A methionine on a β-strand of the target, a bacterial DUF4325 domain-containing protein, marks the site this nanobody is modelled against. Valine, isoleucine and glutamate follow it along the strand, and nearby helices add a lysine and more nonpolar surface. All structures and outcomes here are computed, and none has been checked by experiment.

Target sequence: MFGFNKMVIELKKIGTTLISRQTGKEAFLAIQPILQNLKSDEKVEIDFEGVMTFSPSWGAEFLMPLFKKYGQNLILKNTHNGSVQSTLEFLEQIENIKFKK

Starting nanobody, numbered sequentially rather than by an antibody scheme: QVQLQESGGGLVQAGGSLRLSCAASGRTSSIRVVGWYRQAPGKEREFVATIYIHGYPDYADSVKGRFTISRDNAKNTVYLQMNSLKPEDTAVYYCAANLGIIIPKIARKASGWDYWGQGTQVTVSS

Computed backbone of the complex, before any changes:
Amino acid sequence: MFGFNKMVIELKKIGTTLISRQTGKEAFLAIQPILQNLKSDEKVEIDFEGVMTFSPSWGAEFLMPLFKKYGQNLILKNTHNGSVQSTLEFLEQIENIKFKK
Amino acid sequence: QVQLQESGGGLVQAGGSLRLSCAASGRTSSIRVVGWYRQAPGKEREFVATIYIHGYPDYADSVKGRFTISRDNAKNTVYLQMNSLKPEDTAVYYCAANLGIIIPKIARKASGWDYWGQGTQVTVSS
Repeated sequence: MFGFNKMVIELKKIGTTLISRQTGKEAFLAIQPILQNLKSDEKVEIDFEGVMTFSPSWGAEFLMPLFKKYGQNLILKNTHNGSVQSTLEFLEQIENIKFKK
Repeated sequence: QVQLQESGGGLVQAGGSLRLSCAASGRTSSIRVVGWYRQAPGKEREFVATIYIHGYPDYADSVKGRFTISRDNAKNTVYLQMNSLKPEDTAVYYCAANLGIIIPKIARKASGWDYWGQGTQVTVSS
């Protein structure tokens, strides 16, 4: 059976340097048709493997709307890169949230 | 890992139809997107179609309205129904798969795919 109850988004397939607000918004809009039939109990997993740079502007445009929509069903994986960690901590602080890892 | 095997190619007259199959084996529950590419002699592989686990098929402009991608999750198989075939459709057709979502811009590039089949020849005679 192809796939099961989670979607995996590999950020490295979008780019390894995720910096501008514009490209973050473009990436968010590009995945919306793919996610439109996702059921309420399905997970959206964001895989940071291979990401070298991840900015607050890109994260705000891509990650925050996903968190608003999926909440506990949004799961972040492979977040050990320093740039990724710094940006996630910043977004968590500014938005007063905790991402699920 | 994932293995992909194409079948259903052959020789067909212009205006005819063929259905290609891509059978997946191995870690098939991890596959999130499957696509079809084709390569004509002397050309680079070109995007044909994609399908995601929840639907959302996408097609190259050159095949829209003539080709239909579909899947059978129980059989771990993706199909490409090719109607109104033209000599320009002559190519080796390749199935490709990825374990994560590939956005449409990246899915239209051969470099975006991790797993490939061996290909099946489609020849359309005039």

At the start, the binder's CDR1 lies along the target's N-terminus, and CDR2 reaches target M7, P33, I34, N37, L38 and E42. CDR3 pairs with the strand at target V8 and also meets target E10, K13 and A30. Each step makes its swaps in the binder, on the best design so far.

With I31→D/G100→Y, predicted association is strongly disfavored relative to the start, which stays. I31 had rested on target F2, and G100 had grazed target V8 and E10. The variant has no reliable pose, so the cause could be the charge beside a phenyl ring, the bulk beside the strand, or both.

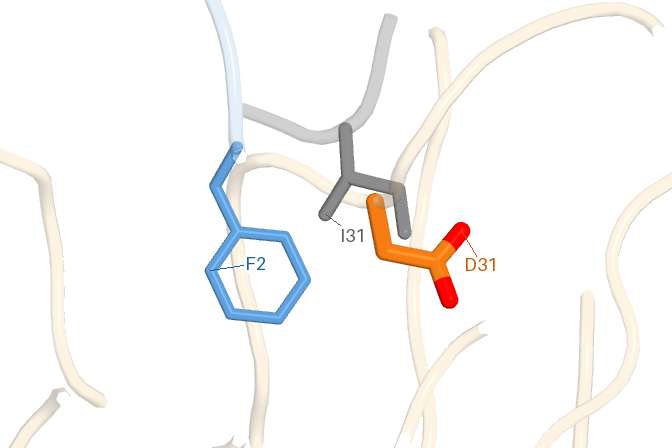
I31→D overlaid on the earlier pose near target F2, with the old side chain gray, the new one orange and the target blue. Dashes in these pictures mark polar contacts in a single prediction; the description keeps to bonds found in a majority of the models.

Predicted binding after R32→Q is far better than that of the start, and the swap is kept. In CDR1, R32 hydrogen-bonded to the backbone of target K6. Q32 bonds to the backbone of target V8 and lies against target M7 and V8. The shorter, neutral amide probably suits the strand's backbone better.

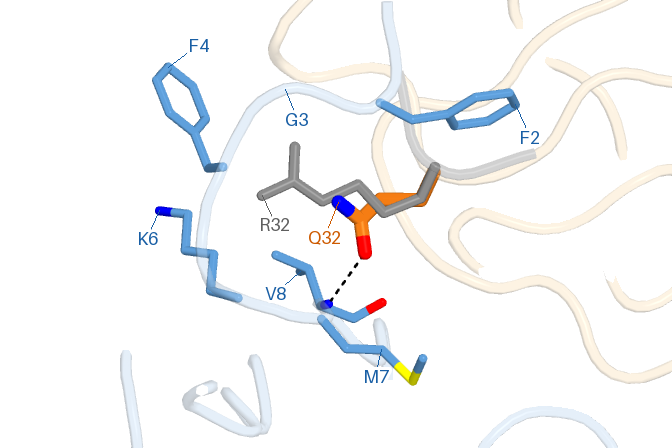
R32→Q with target K6, M7, V8 and nearby N-terminal residues.

When you put I31→V/G112→W into the binder, predicted affinity falls, and the pair is dropped. V31 still touches target F2 and gains a backbone bond to target G3, but loses target M1. W112, in CDR3, keeps the backbone bond to target K13 and adds side-chain contact there. Neither swap can be blamed alone.

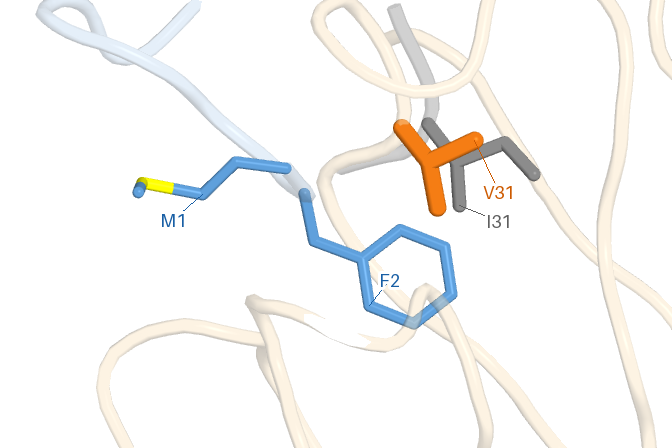
I31→V beside target M1 and F2.

For the binder carrying S29→Y/D114→E, modelled association is disfavored relative to the best design so far. Y29 in CDR1 adds contact with target M1. E114 in CDR3 loses the salt bridge to target K13 yet stays near the like-charged target E10, a plausible cost, although this step does not isolate it.

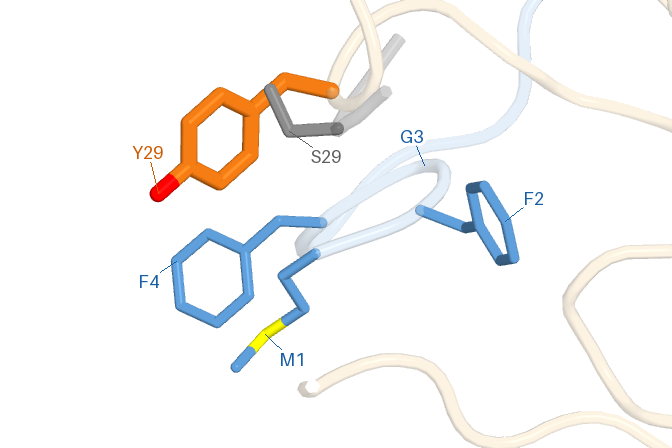
S29→Y against target M1, F2, G3 and F4.

Computed binding after K105→R is on par with the best design so far, which stays unchanged. Neither side chain at this CDR3 position makes lasting contact with the target, and the positive charge is conserved.

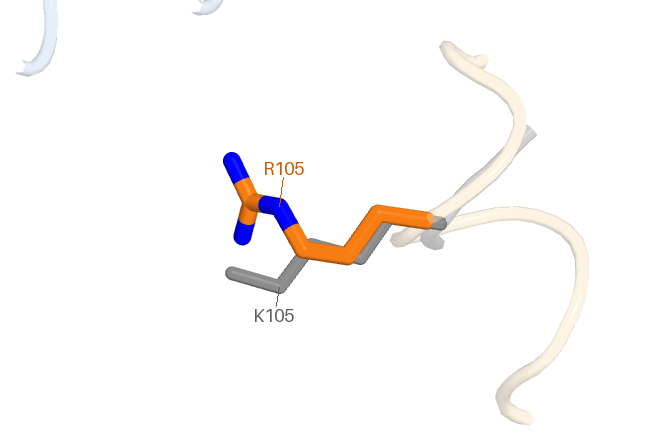
K105→R, with no target residue near enough to draw.

With S29→W in the binder, predicted affinity holds, and the swap is not adopted. W29 keeps the backbone bond to target G3 and exchanges packing against target F4 for a backbone bond to it. Contacts made through the main chain may explain why so large a ring is tolerated.

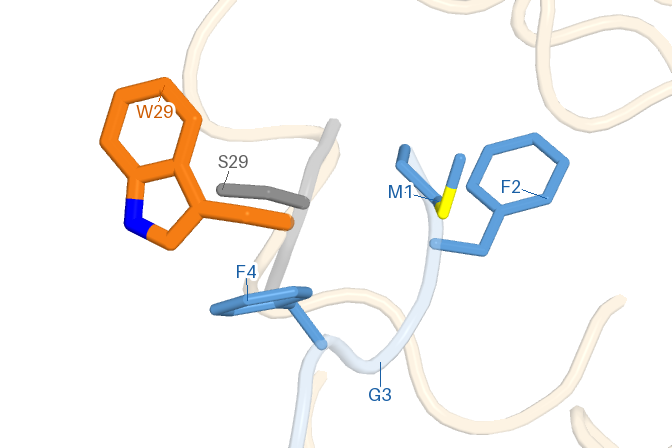
S29→W alongside target M1 to F4.

For P57→T/K105→R, predicted association is favored over the best design so far, and both swaps join Q32. Neither position touches the target steadily, before or after, so contacts do not explain the gain. Since K105→R alone was neutral, T57 is the likelier contributor, perhaps by freeing the CDR2 backbone from proline's constraint.

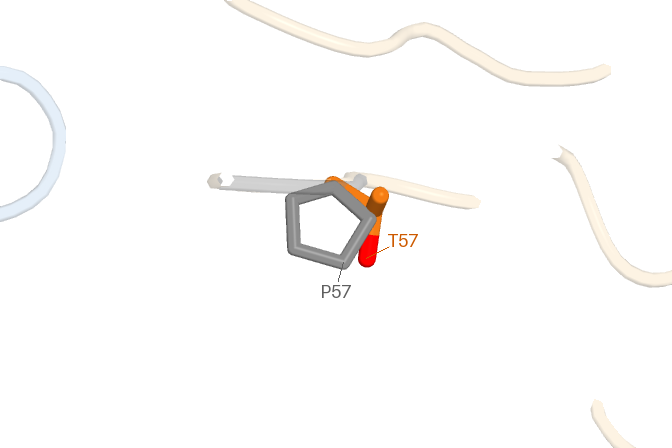
P57→T, with no target residue within drawing range.

Modelled binding after N98→H/L99→W is far worse than that of the best design so far. Both CDR3 positions had only skimmed the target. H98 now bonds to target E10 and leans on target K13, while W99 covers target V8 and E10. However, binder Q32 loses its packing with target V8, and binder I101 with target I9, suggesting that the added bulk displaces more useful contacts.

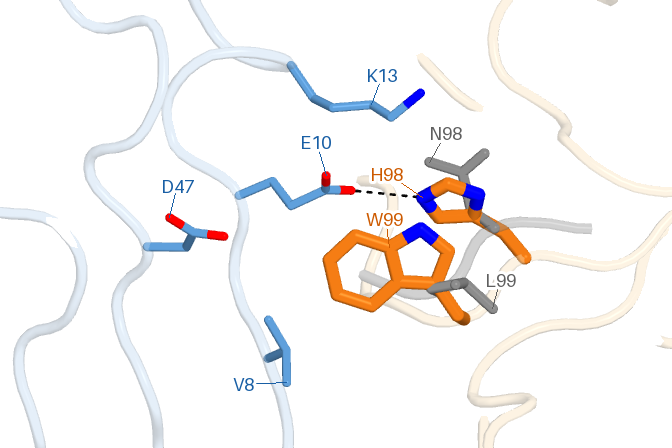
N98→H/L99→W among target V8, E10, K13 and D47.

Putting V34→Y into the binder lowers predicted affinity, so valine stays. V34, in CDR1, brushed target M1 and F2, whereas Y34 has no stable partner. Binder S29 loses its bond to target G3, and binder I31 leaves target M1 and F2, so the ring may shift CDR1.

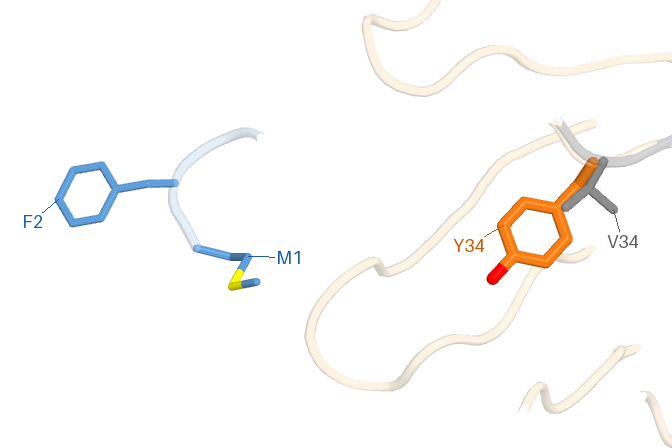
V34→Y near target M1 and F2.

For the binder with Q32→K/H54→Q, computed association is strongly disfavored relative to the best design so far. K32 only grazes the target and lacks the bond to the backbone of target V8. In CDR2, Q54 still touches target M7 and L38 but loses histidine's hydrogen bonds to target N37 and E42. Either loss could account for the drop.

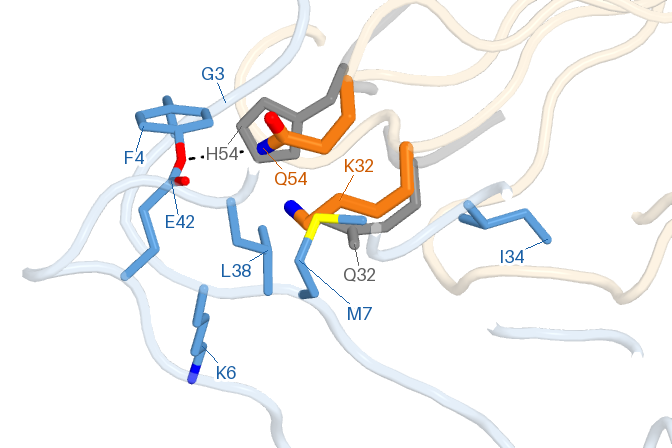
Q32→K/H54→Q with target K6, M7, L38, E42 and their neighbors.

Predicted binding after T28→F/G100→M is better than that of the best design so far, and both swaps are carried forward. F28 in CDR1 gives up a backbone bond to target F2 and finds no steady replacement. M100 stretches across target V8, E10 and D47, where glycine offered almost nothing. Binder I101 gains a backbone bond to target E10, and binder I102 and I106 reach target K13. These contacts point to M100, though neither swap is tested alone.

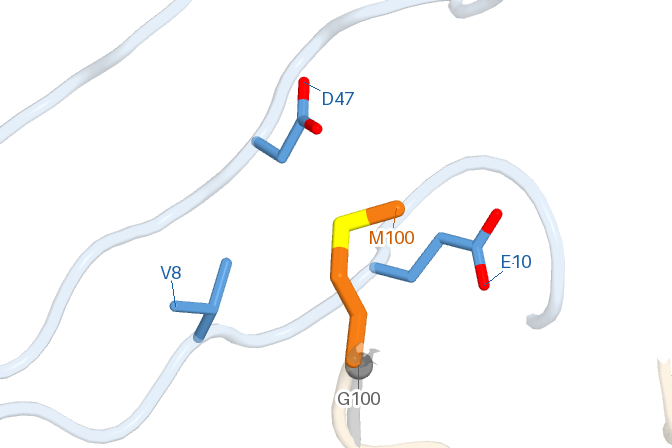
G100→M over target V8, E10 and D47.

When you put M100→F into the binder, expected affinity falls, so methionine stays. F100 covers target V8 and E10 but misses target D47. Binder I101 loses its bond to target E10, and binder I106 leaves target K13. A flexible chain seems to fit here better than a rigid ring.

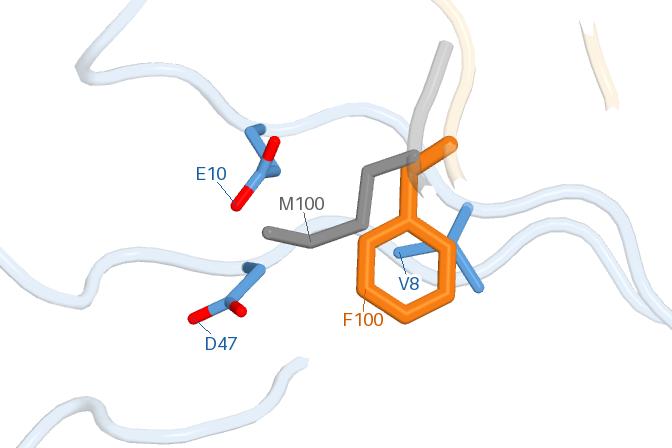
M100→F over target V8, E10 and D47.

With I101→Y, predicted association is strongly disfavored relative to the best design so far. I101 nestles among target M7, V8, I9 and I34 while its backbone pairs with target V8 and E10. The tyrosine variant cannot be placed with confidence, probably because the ring is too large for that space.

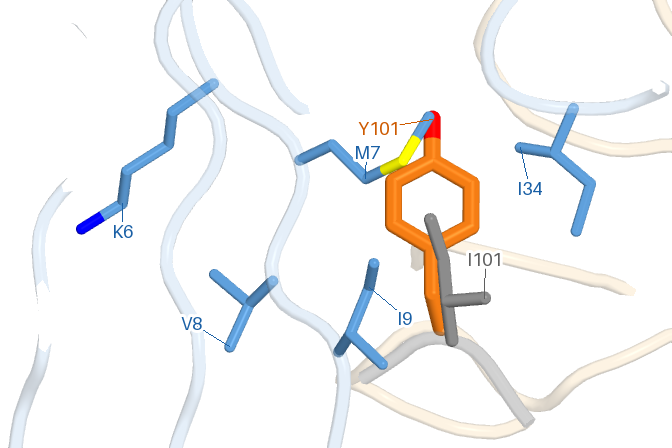
I101→Y among target K6, M7, V8, I9 and I34.

Computed binding after I101→E is far worse than that of the best design so far, and isoleucine stays. No dependable pose emerges. Glutamate is nearer in size to isoleucine, but it would bury a charge among target M7, I9 and I34, which is likely costly.

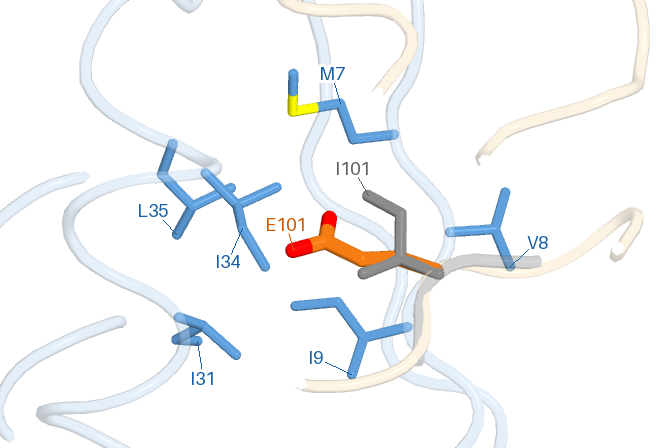
I101→E overlaid on the earlier pose, with target M7, V8, I9, I31, I34 and L35.

With Y56→F/D114→N in the binder, predicted affinity falls, and the pair is dropped. F56 in CDR2 sits on target P33 and I34 as tyrosine did. N114 removes the like charge near target E10 but reduces the salt bridge with target K13 to a hydrogen bond. That may be the cost, though the missing tyrosine hydroxyl could also matter.

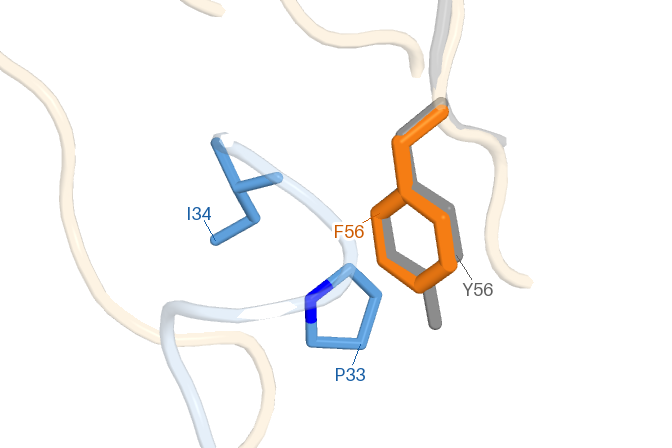
Y56→F against target P33 and I34.

For the binder carrying N98→W/G112→Q, modelled association is strongly disfavored relative to the best design so far. N98 lay lightly against target E10 and K13, and the backbone of G112 bonded to target K13. The variant's pose is too uncertain to read, so crowding around that lysine is only a guess.

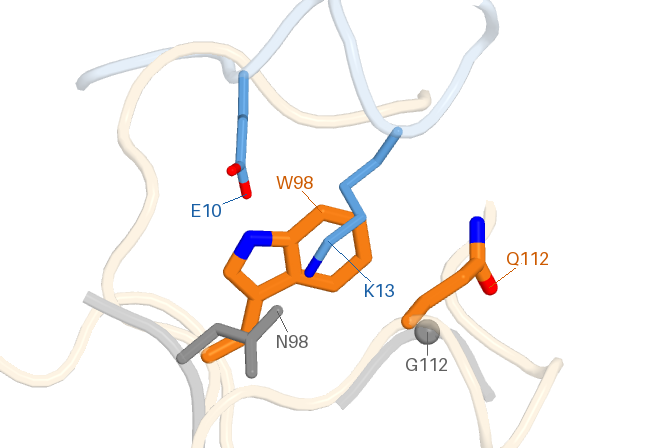
N98→W/G112→Q overlaid on the earlier pose near target E10 and K13.

Predicted binding after Y52→H is far worse than that of the best design so far. Both rings at this CDR2 position touch target I34, so the contacts leave the drop unexplained. A smaller, more polar ring may shield that isoleucine less well.

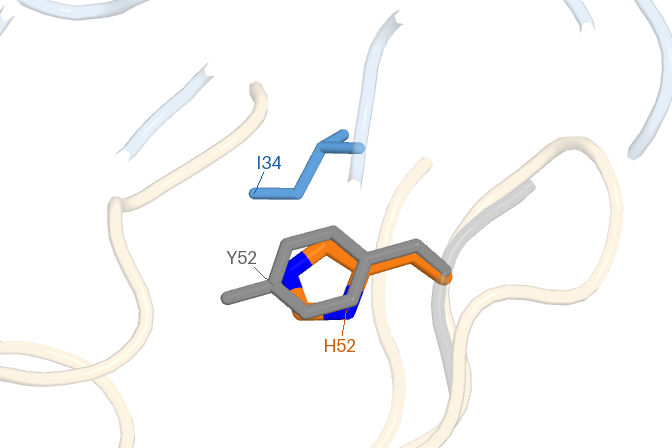
Y52→H beside target I34.

The best design overall carries T28→F/R32→Q/P57→T/G100→M/K105→R. It is predicted to bind far better than the start, with a confidently modelled interface.

Final sequence: QVQLQESGGGLVQAGGSLRLSCAASGRFSSIQVVGWYRQAPGKEREFVATIYIHGYTDYADSVKGRFTISRDNAKNTVYLQMNSLKPEDTAVYYCAANLMIIIPRIARKASGWDYWGQGTQVTVSS

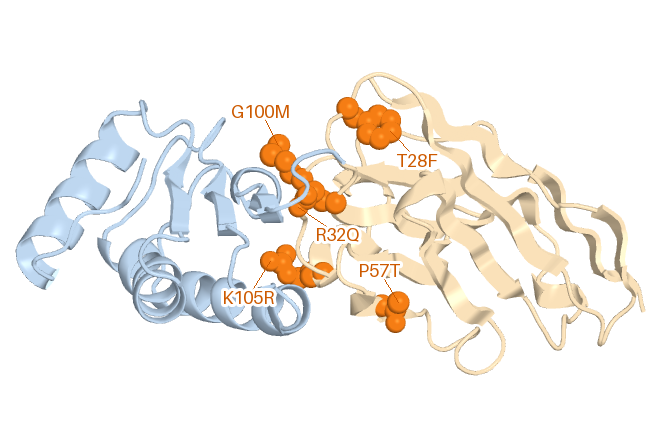
The whole final complex, with the target pale blue, the binder pale orange and the side chains that differ from the start as orange spheres.

The predictions favor a binder that pairs its CDR3 backbone with target V8 and E10 and covers the nonpolar patch around target M7, I9 and I34. In the binder, that means a compact aliphatic residue at 101, a flexible methionine at 100, and a glutamine at 32 to hydrogen-bond with the strand. They also favor binder Y52 over target I34, with binder Y56 beside it and binder H54 bonded to target N37 and E42. Binder D114, which bridges to target K13, looks worth keeping, although the evidence for it, H54 and Y56 comes from paired swaps.

Binder positions 29 and 105 tolerate the single swaps tried, and threonine appears preferable to proline at 57. The predictions argue against a charge or large ring at 101, aromatics at 100, histidine at 52 and tyrosine at 34. They also discourage added bulk at 98, 99 and 112, tested only in pairs, where extra contacts with the target bring no predicted gain.